# A nanobody against a Sulfurimonas transglycosylase SLT domain

The surface covered by the nanobody centred on a loop of acidic, polar and hydrophobic residues, with a helix bearing arginine and tryptophan on one side and further helices on the other. It belonged to a transglycosylase SLT domain-containing protein from an unclassified Sulfurimonas, and the sequence used may be a single domain of that protein.

Target sequence: MYYGLISQNDIYKAVDRVVECLGGGAAAKMLLLETSAAETDMGDAHDLTWNTGIGLMQFDKIGFDDVKIRTSQAKKQKVKECFGVDIDKVIHTDLRWSPLLSVIFARLKYLLVPNAIPNTIGGRAEYWKRWYNSSLGKGTPEHYLAMAQKNNLIA

Starting nanobody (VHH): QVQLQESGGGLVQAGDSLRLSCAASGRTSGIVGMGWFRQAPGKEREFVAASIEKNEYADSVKGRFTISRNNAKNTVYLQMNSLKPEDTAVYYCVAFKPRSDSYFPSRYVTAYWGQGTQVTVSS

In silico complex, binder last:
Amino acid sequence: MYYGLISQNDIYKAVDRVVECLGGGAAAKMLLLETSAAETDMGDAHDLTWNTGIGLMQFDKIGFDDVKIRTSQAKKQKVKECFGVDIDKVIHTDLRWSPLLSVIFARLKYLLVPNAIPNTIGGRAEYWKRWYNSSLGKGTPEHYLAMAQKNNLIA
Amino acid sequence: QVQLQESGGGLVQAGDSLRLSCAASGRTSGIVGMGWFRQAPGKEREFVAASIEKNEYADSVKGRFTISRNNAKNTVYLQMNSLKPEDTAVYYCVAFKPRSDSYFPSRYVTAYWGQGTQVTVSS
Repeated sequence: MYYGLISQNDIYKAVDRVVECLGGGAAAKMLLLETSAAETDMGDAHDLTWNTGIGLMQFDKIGFDDVKIRTSQAKKQKVKECFGVDIDKVIHTDLRWSPLLSVIFARLKYLLVPNAIPNTIGGRAEYWKRWYNSSLGKGTPEHYLAMAQKNNLIA
Repeated sequence: QVQLQESGGGLVQAGDSLRLSCAASGRTSGIVGMGWFRQAPGKEREFVAASIEKNEYADSVKGRFTISRNNAKNTVYLQMNSLKPEDTAVYYCVAFKPRSDSYFPSRYVTAYWGQGTQVTVSS
């Protein structure tokens, strides 16, 4: 669970709200849930040293800045309308304690990827490895699958 | 593994102060940080303050709340000044310890939570 007491249901609610606002349907919902499992055991694994990433979705500074720079003004305005959040005013460390902000930024990061989100979990594991946990990350598609299974995300 | 016991909650008037305490017991060796979250009725649990390497605060409580720790006693405190009705919530203590599994690097921690203490601020 996120910080031990935030249930998986709270992450599901945040993901539902973000996908309702920013689109992507069932595939985007599953990708975001599975990403949270792979990055932080759905919030139960906390990297308090801040070495590589911050918060539920383990955003590093480079990825955080890239989202702020490359996200369109239309999408930034839509985030403001849906959540009351001004993306331009968010600082990297705000993601540490806000699962909603973490999921917003994760969805925006995936929206910068031109390739469609795969409909199979195996495809999403490769997609996450290539586009989210990429160049210097130590995660593997096998880790993604194992964490999804551990967190009951595989039917 | 770790048991947390909060104390110091209660009913107060707006503008008053309260001091929360939380003592950790059980397998307390390796606790690397402690903190406070709160949950108002119908709302998500939200961060209030944490003491790890340094003290961190939610924007809504900066300047009014102060976190402190006694590491020898595995106890964290939250001094809450200038209380407002919107501070009304159940306040939960949290303690962080390194994970023992192989799914994540050893720098990752897991959280242990208390049962919570009610703080009610009337206008």

All structures and binding effects here were computed, and only experiments could confirm them. Residues are numbered sequentially along each chain, not by an antibody scheme. Each step was built on the incumbent, the best design up to that point, and compared with it.

## The central loop and its flanking helices

The first step changed the binder's tyrosine 108 to leucine, and the variant was predicted to bind more weakly than the incumbent. In CDR3, Tyr108 had rested against the target's Ala45, His46, Asp47 and Gln58 and hydrogen-bonded to Gln58. The variant could not be placed reliably on the target. A short, branched side chain may have fitted this stretch of loop poorly.

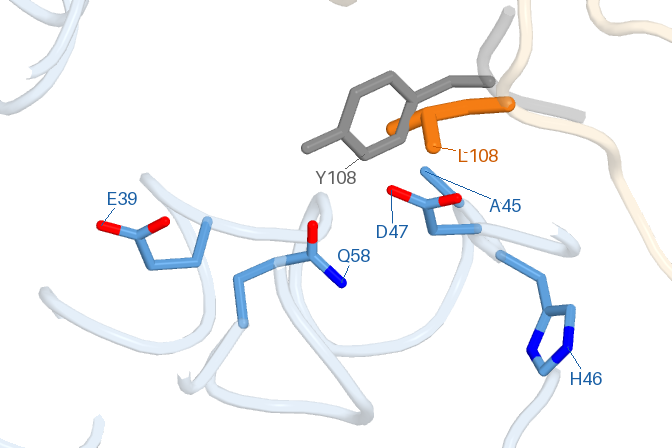
Tyrosine 108 to leucine near the target's Ala45, His46, Asp47 and Gln58, with the old side chain gray, the new one orange and target residues blue. Throughout, dashed lines are the polar contacts of just the one model drawn; only those that persist from model to model count as bonds in the text.

With glutamate 56 changed to leucine in CDR2, the modelled interaction lost strength against the incumbent. Glu56 had formed a salt bridge with the target's Arg96 and a hydrogen bond to its Trp97. A leucine side chain can do neither, which probably explained the loss, although no dependable pose emerged to show it.

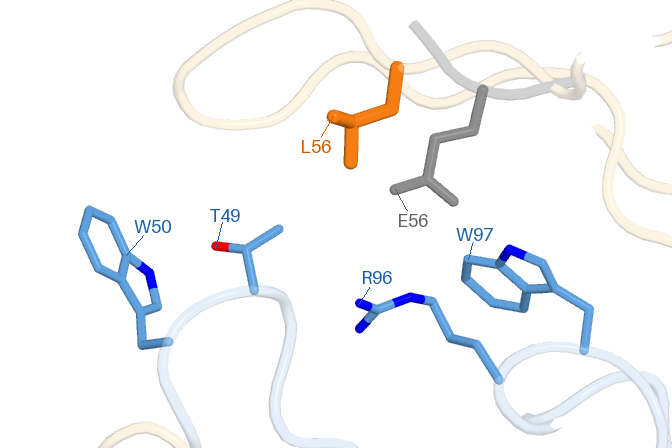
Glutamate 56 to leucine beside the target's Trp50, Arg96 and Trp97.

Changing threonine 110 to isoleucine gave a binder predicted to grip the target far less tightly. This CDR3 threonine had hydrogen-bonded to both the side chain and the backbone of the target's Asp44. Isoleucine keeps the branched shape but replaces the hydroxyl with a larger hydrocarbon group, presumably a poor neighbour for a carboxylate. The variant's position on the target was uncertain.

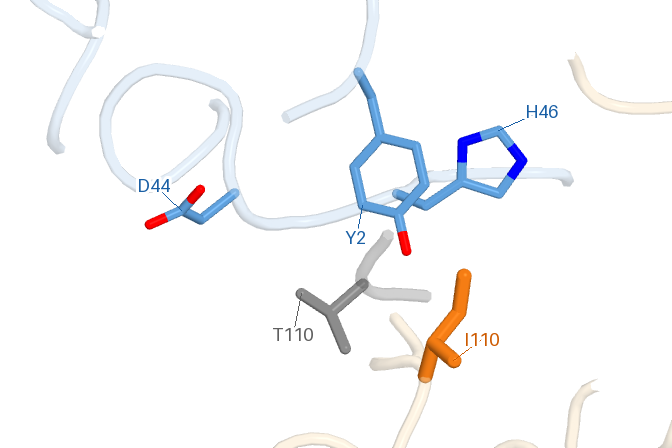
Threonine 110 to isoleucine with the target's Tyr2, Asp44 and His46.

When tyrosine 103 to leucine and phenylalanine 104 to leucine were made together in CDR3, predicted binding was better, and the pair became the incumbent. Position 103 kept the target's Lys150 and lost Met147. Phe104 had touched the target's Ala38 through Asp41, Ala45, His143 and Met147, whereas Leu104 touched only Thr40. The binder's Arg99 also lost a hydrogen bond to the backbone of the target's Asp44, but the binder's Tyr108 gained one to the Glu39 backbone and packed against Thr40. Smaller side chains may have let CDR3 settle differently, though neither change could be credited alone.

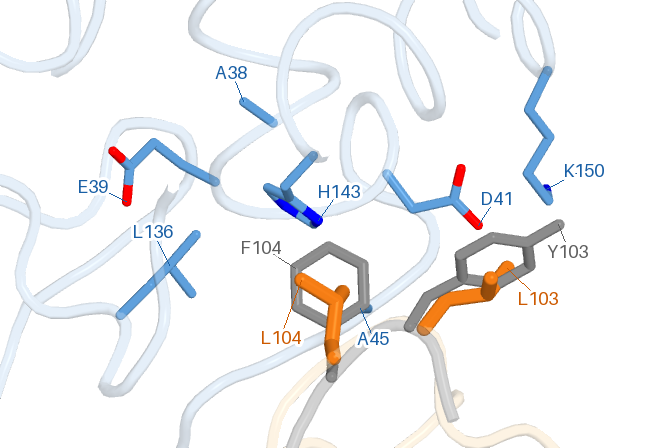
Tyrosine 103 to leucine and phenylalanine 104 to leucine among the target's Ala38, Glu39, Asp41, Ala45, His143 and Lys150.

## Around the target's His46

Phenylalanine 96 to tryptophan destabilized the modelled complex. The binder's Phe96, in CDR3, had lain against the target's His46, Leu48 and Trp97. The larger ring kept Trp97 but exchanged the other two for Tyr2. Elsewhere, the binder's Glu44 gained a salt bridge to the target's Arg17, and the binder's Lys54 left the target's Trp50. These scattered differences suggested that the extra bulk had shifted the whole nanobody.

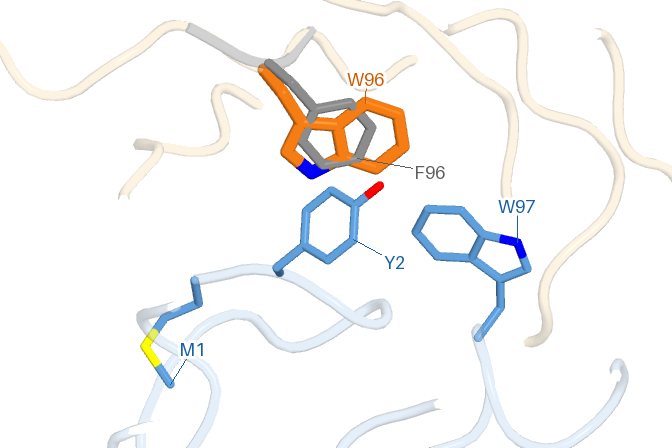
Phenylalanine 96 to tryptophan near the target's Met1, Tyr2 and Trp97, with the old binder laid onto the new pose.

For predicted binding, alanine 111 to glycine was very harmful. The CDR3 alanine had packed against the target's His46, while glycine only grazed Tyr2. One methyl contact seemed too little to account for so large a loss, and the added backbone freedom of glycine may also have loosened the loop.

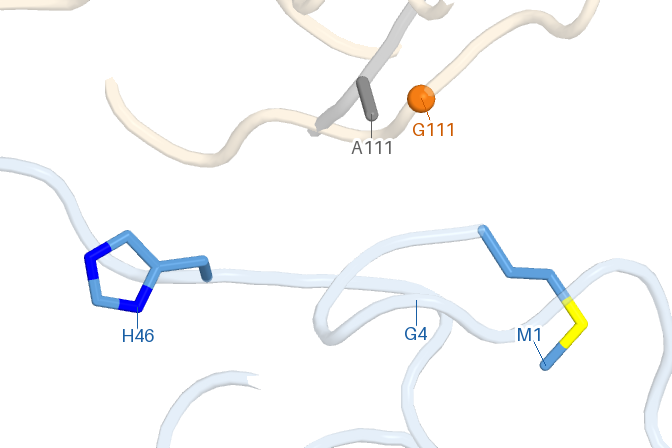
Alanine 111 to glycine with the target's Met1, Gly4 and His46.

The phenylalanine 96 to leucine variant was expected to bind much more weakly than the incumbent. No reliable pose was found for it. Leucine is hydrophobic too, but it probably lacked the broad, flat face with which phenylalanine had spanned the target's His46, Leu48 and Trp97.

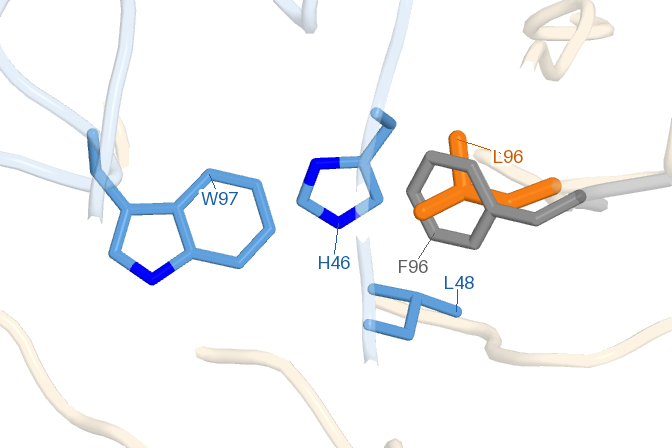
Phenylalanine 96 to leucine amid the target's His46, Leu48 and Trp97.

With tyrosine 108 changed to methionine, the computed interaction gained strength, and the change was carried forward. Methionine kept the target's Ala45, Asp47 and Gln58, giving up the packing against Thr40 and Leu136 and the hydrogen bonds to Gln58 and the Glu39 backbone. The binder's neighbouring Arg107 now hydrogen-bonded to Gln58 instead. The tyrosine hydroxyl therefore appeared dispensable. A flexible, unbranched chain may have fitted where leucine had not, although leucine had been tried before positions 103 and 104 changed.

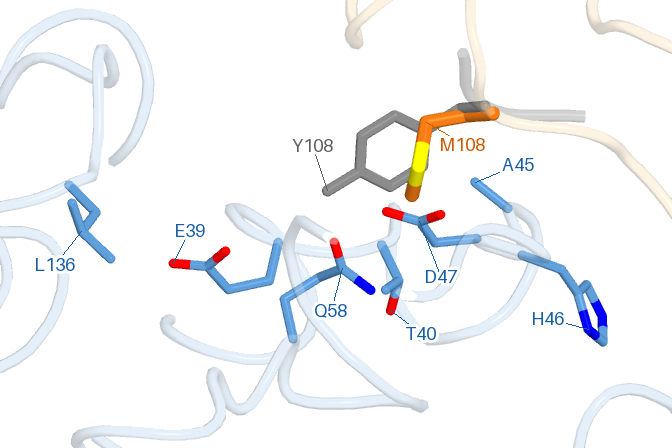
Tyrosine 108 to methionine with the target's Glu39, Thr40, Ala45, Asp47, Gln58 and Leu136.

Phenylalanine 96 to aspartate gave a form predicted to hold the target far less tightly. Its pose was uncertain. The change removed the ring that had met the target's His46, Leu48 and Trp97, and it put a charge in a largely nonpolar site, where shedding water would probably be costly.

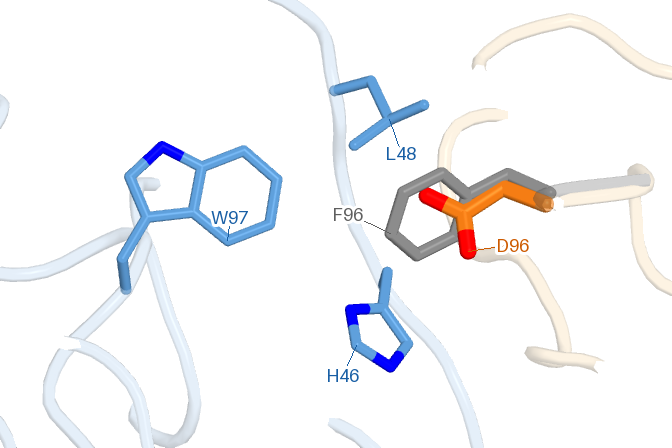
Phenylalanine 96 to aspartate by the target's His46, Leu48 and Trp97, with the variant laid onto the earlier design's pose.

## The helical edge and the target's Leu48

When leucine 103 was changed to phenylalanine, predicted binding was comparable, and the incumbent stayed. The ring kept the target's Lys150 and reached Met147, and the residue's backbone hydrogen-bonded to His143. Since these additions brought no clear benefit, this edge of the interface seemed tolerant of either hydrophobic side chain.

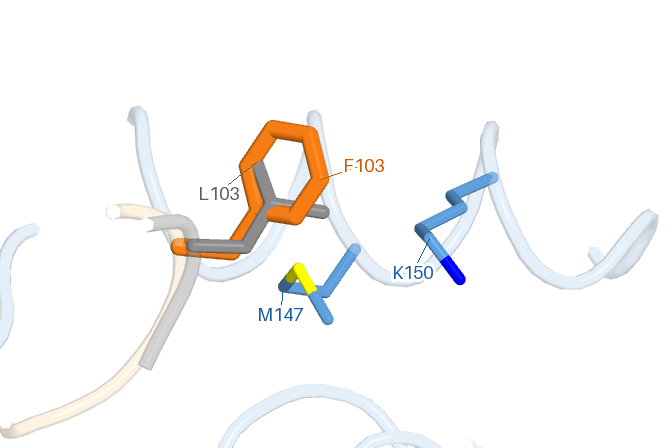
Leucine 103 to phenylalanine next to the target's Met147 and Lys150.

Isoleucine 52 to leucine stabilized the modelled complex and produced a new incumbent. Both versions of this CDR2 residue packed against the target's Leu48, so the contacts did not explain the gain. Moving the branch point away from the backbone may have eased the fit.

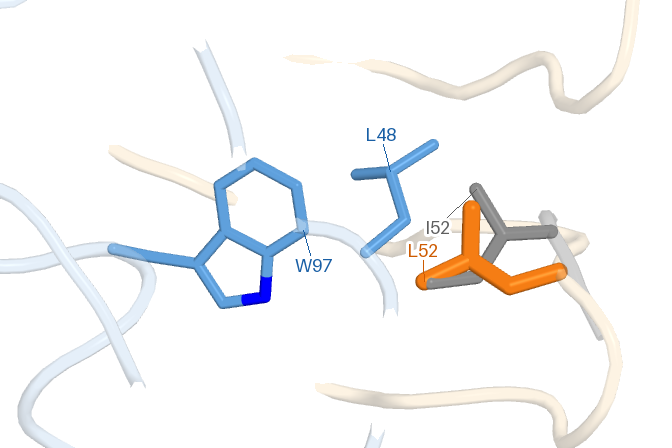
Isoleucine 52 to leucine near the target's Leu48 and Trp97.

Making leucine 52 to isoleucine together with leucine 104 to phenylalanine was very harmful to predicted binding. Position 52 still touched the target's Leu48, and Phe104 recovered its broad footing on Ala38 through Asp41, Ala45, His143 and Met147. The binder's Arg99 regained its hydrogen bond to the backbone of the target's Asp44, but lost its salt bridge to that residue and came close to the like-charged Lys150. Undoing the previous gain presumably cost something, and the ring may have added to that by disturbing Arg99.

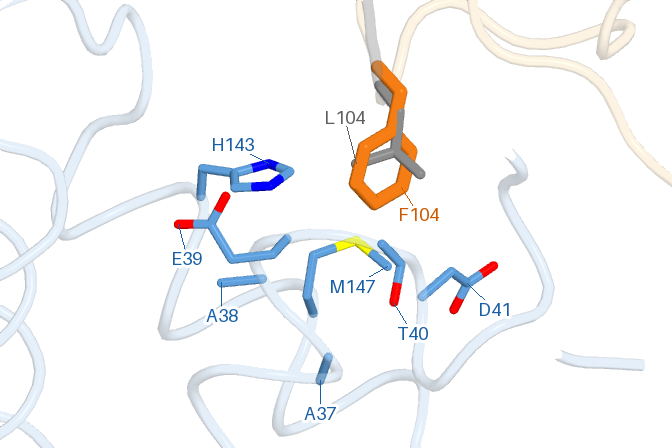
Leucine 104 to phenylalanine among the target's Ala37 through Asp41, His143 and Met147.

## Around the target's Trp97 and the loop aspartates

The variant combining glutamate 56 to aspartate with phenylalanine 96 to tyrosine was expected to bind more weakly than the incumbent. The shorter acid kept the hydrogen bond to the target's Trp97 but lost the salt bridge to Arg96 and the packing against Arg96 and Trp50. The binder's Tyr96 held the target's His46 and Leu48 but no longer met Trp97. Either change, or both, could have been responsible.

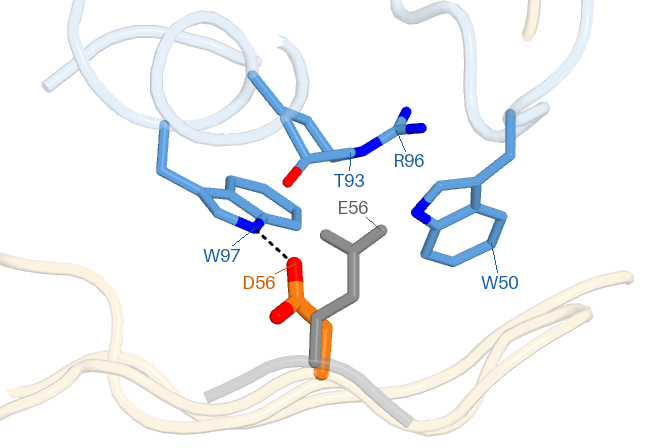
Glutamate 56 to aspartate with the target's Trp50, Thr93, Arg96 and Trp97.

With phenylalanine 96 changed to leucine, this time in the newer incumbent, the modelled interaction lost a great deal of strength. Leucine retained only the target's Leu48, missing His46 and Trp97, and the binder's Lys54 lost contact with the target's Trp50. This supported the inference that leucine was too small to bridge the site.

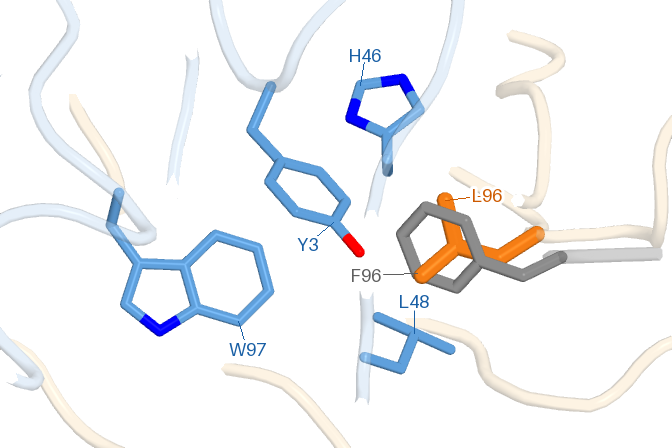
Phenylalanine 96 to leucine with the target's Tyr3, His46, Leu48 and Trp97.

Valine 32 to glycine, in CDR1, gave a form predicted to grip the target about as tightly, and it was not kept. Valine had only brushed the target's Leu48, and glycine made no lasting contact. The binder's Thr110 gained a hydrogen bond to the backbone of the target's Asp44, while the binder's Ala111 lost its contact with His46. Position 32 appeared to contribute little.

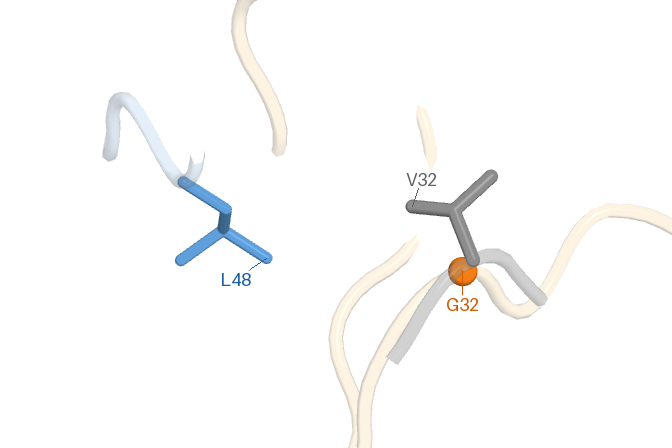
Valine 32 to glycine beside the target's Leu48.

When arginine 99 was changed to aspartate, predicted binding was far poorer. This CDR3 arginine had formed salt bridges with the target's Asp41 and Asp44 and lain against Ala45. The variant had no trustworthy pose, but reversing the charge presumably turned attraction into repulsion.

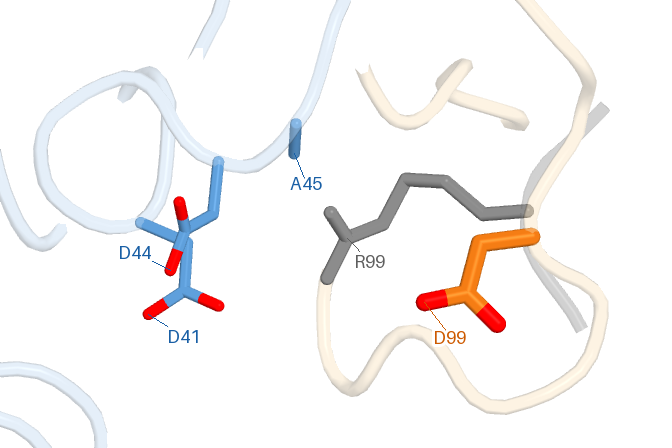
Arginine 99 to aspartate facing the target's Asp41, Asp44 and Ala45.

## The design as a whole

The best design carried isoleucine 52 to leucine, tyrosine 103 to leucine, phenylalanine 104 to leucine and tyrosine 108 to methionine. It was predicted to bind far better than the starting nanobody, with moderate confidence in the modelled interface.

Final sequence: QVQLQESGGGLVQAGDSLRLSCAASGRTSGIVGMGWFRQAPGKEREFVAASLEKNEYADSVKGRFTISRNNAKNTVYLQMNSLKPEDTAVYYCVAFKPRSDSLLPSRMVTAYWGQGTQVTVSS

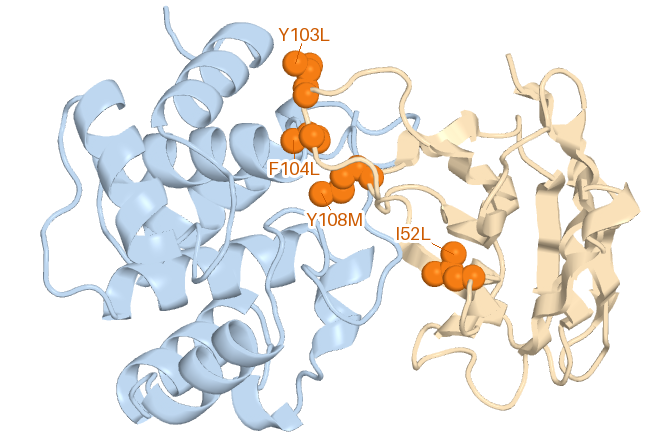
The final complex, with the target pale blue, the binder pale orange and the side chains that differ from the start as orange spheres.

## What the target wanted from a binder

The predictions favored phenylalanine at binder position 96, spanning the target's His46, Leu48 and Trp97, over smaller, larger or charged replacements. They also favored matched charges: the binder's Arg99 against the target's Asp41 and Asp44, and the full reach of the binder's Glu56 toward the target's Arg96 and Trp97. The binder's Arg107 at the target's Asp47, its Val109 backbone pairing with His46, and its framework Phe37 and Phe47 against Trp97 were present in both the starting and final models but were never varied.

For packing, the models preferred leucine at binder position 52, flexible methionine at 108 and leucine at 104, the last tested only alongside other changes. Binder positions 32 and 103 tolerated the alternatives tried. Threonine at 110 and alanine at 111 were best retained, even though Thr110 made no steady contact in the final model. The predictions argued against an acid at 99, a hydrocarbon side chain at 56 or 110, glycine at 111, and adding aromatic bulk to CDR3 merely to touch more of the target.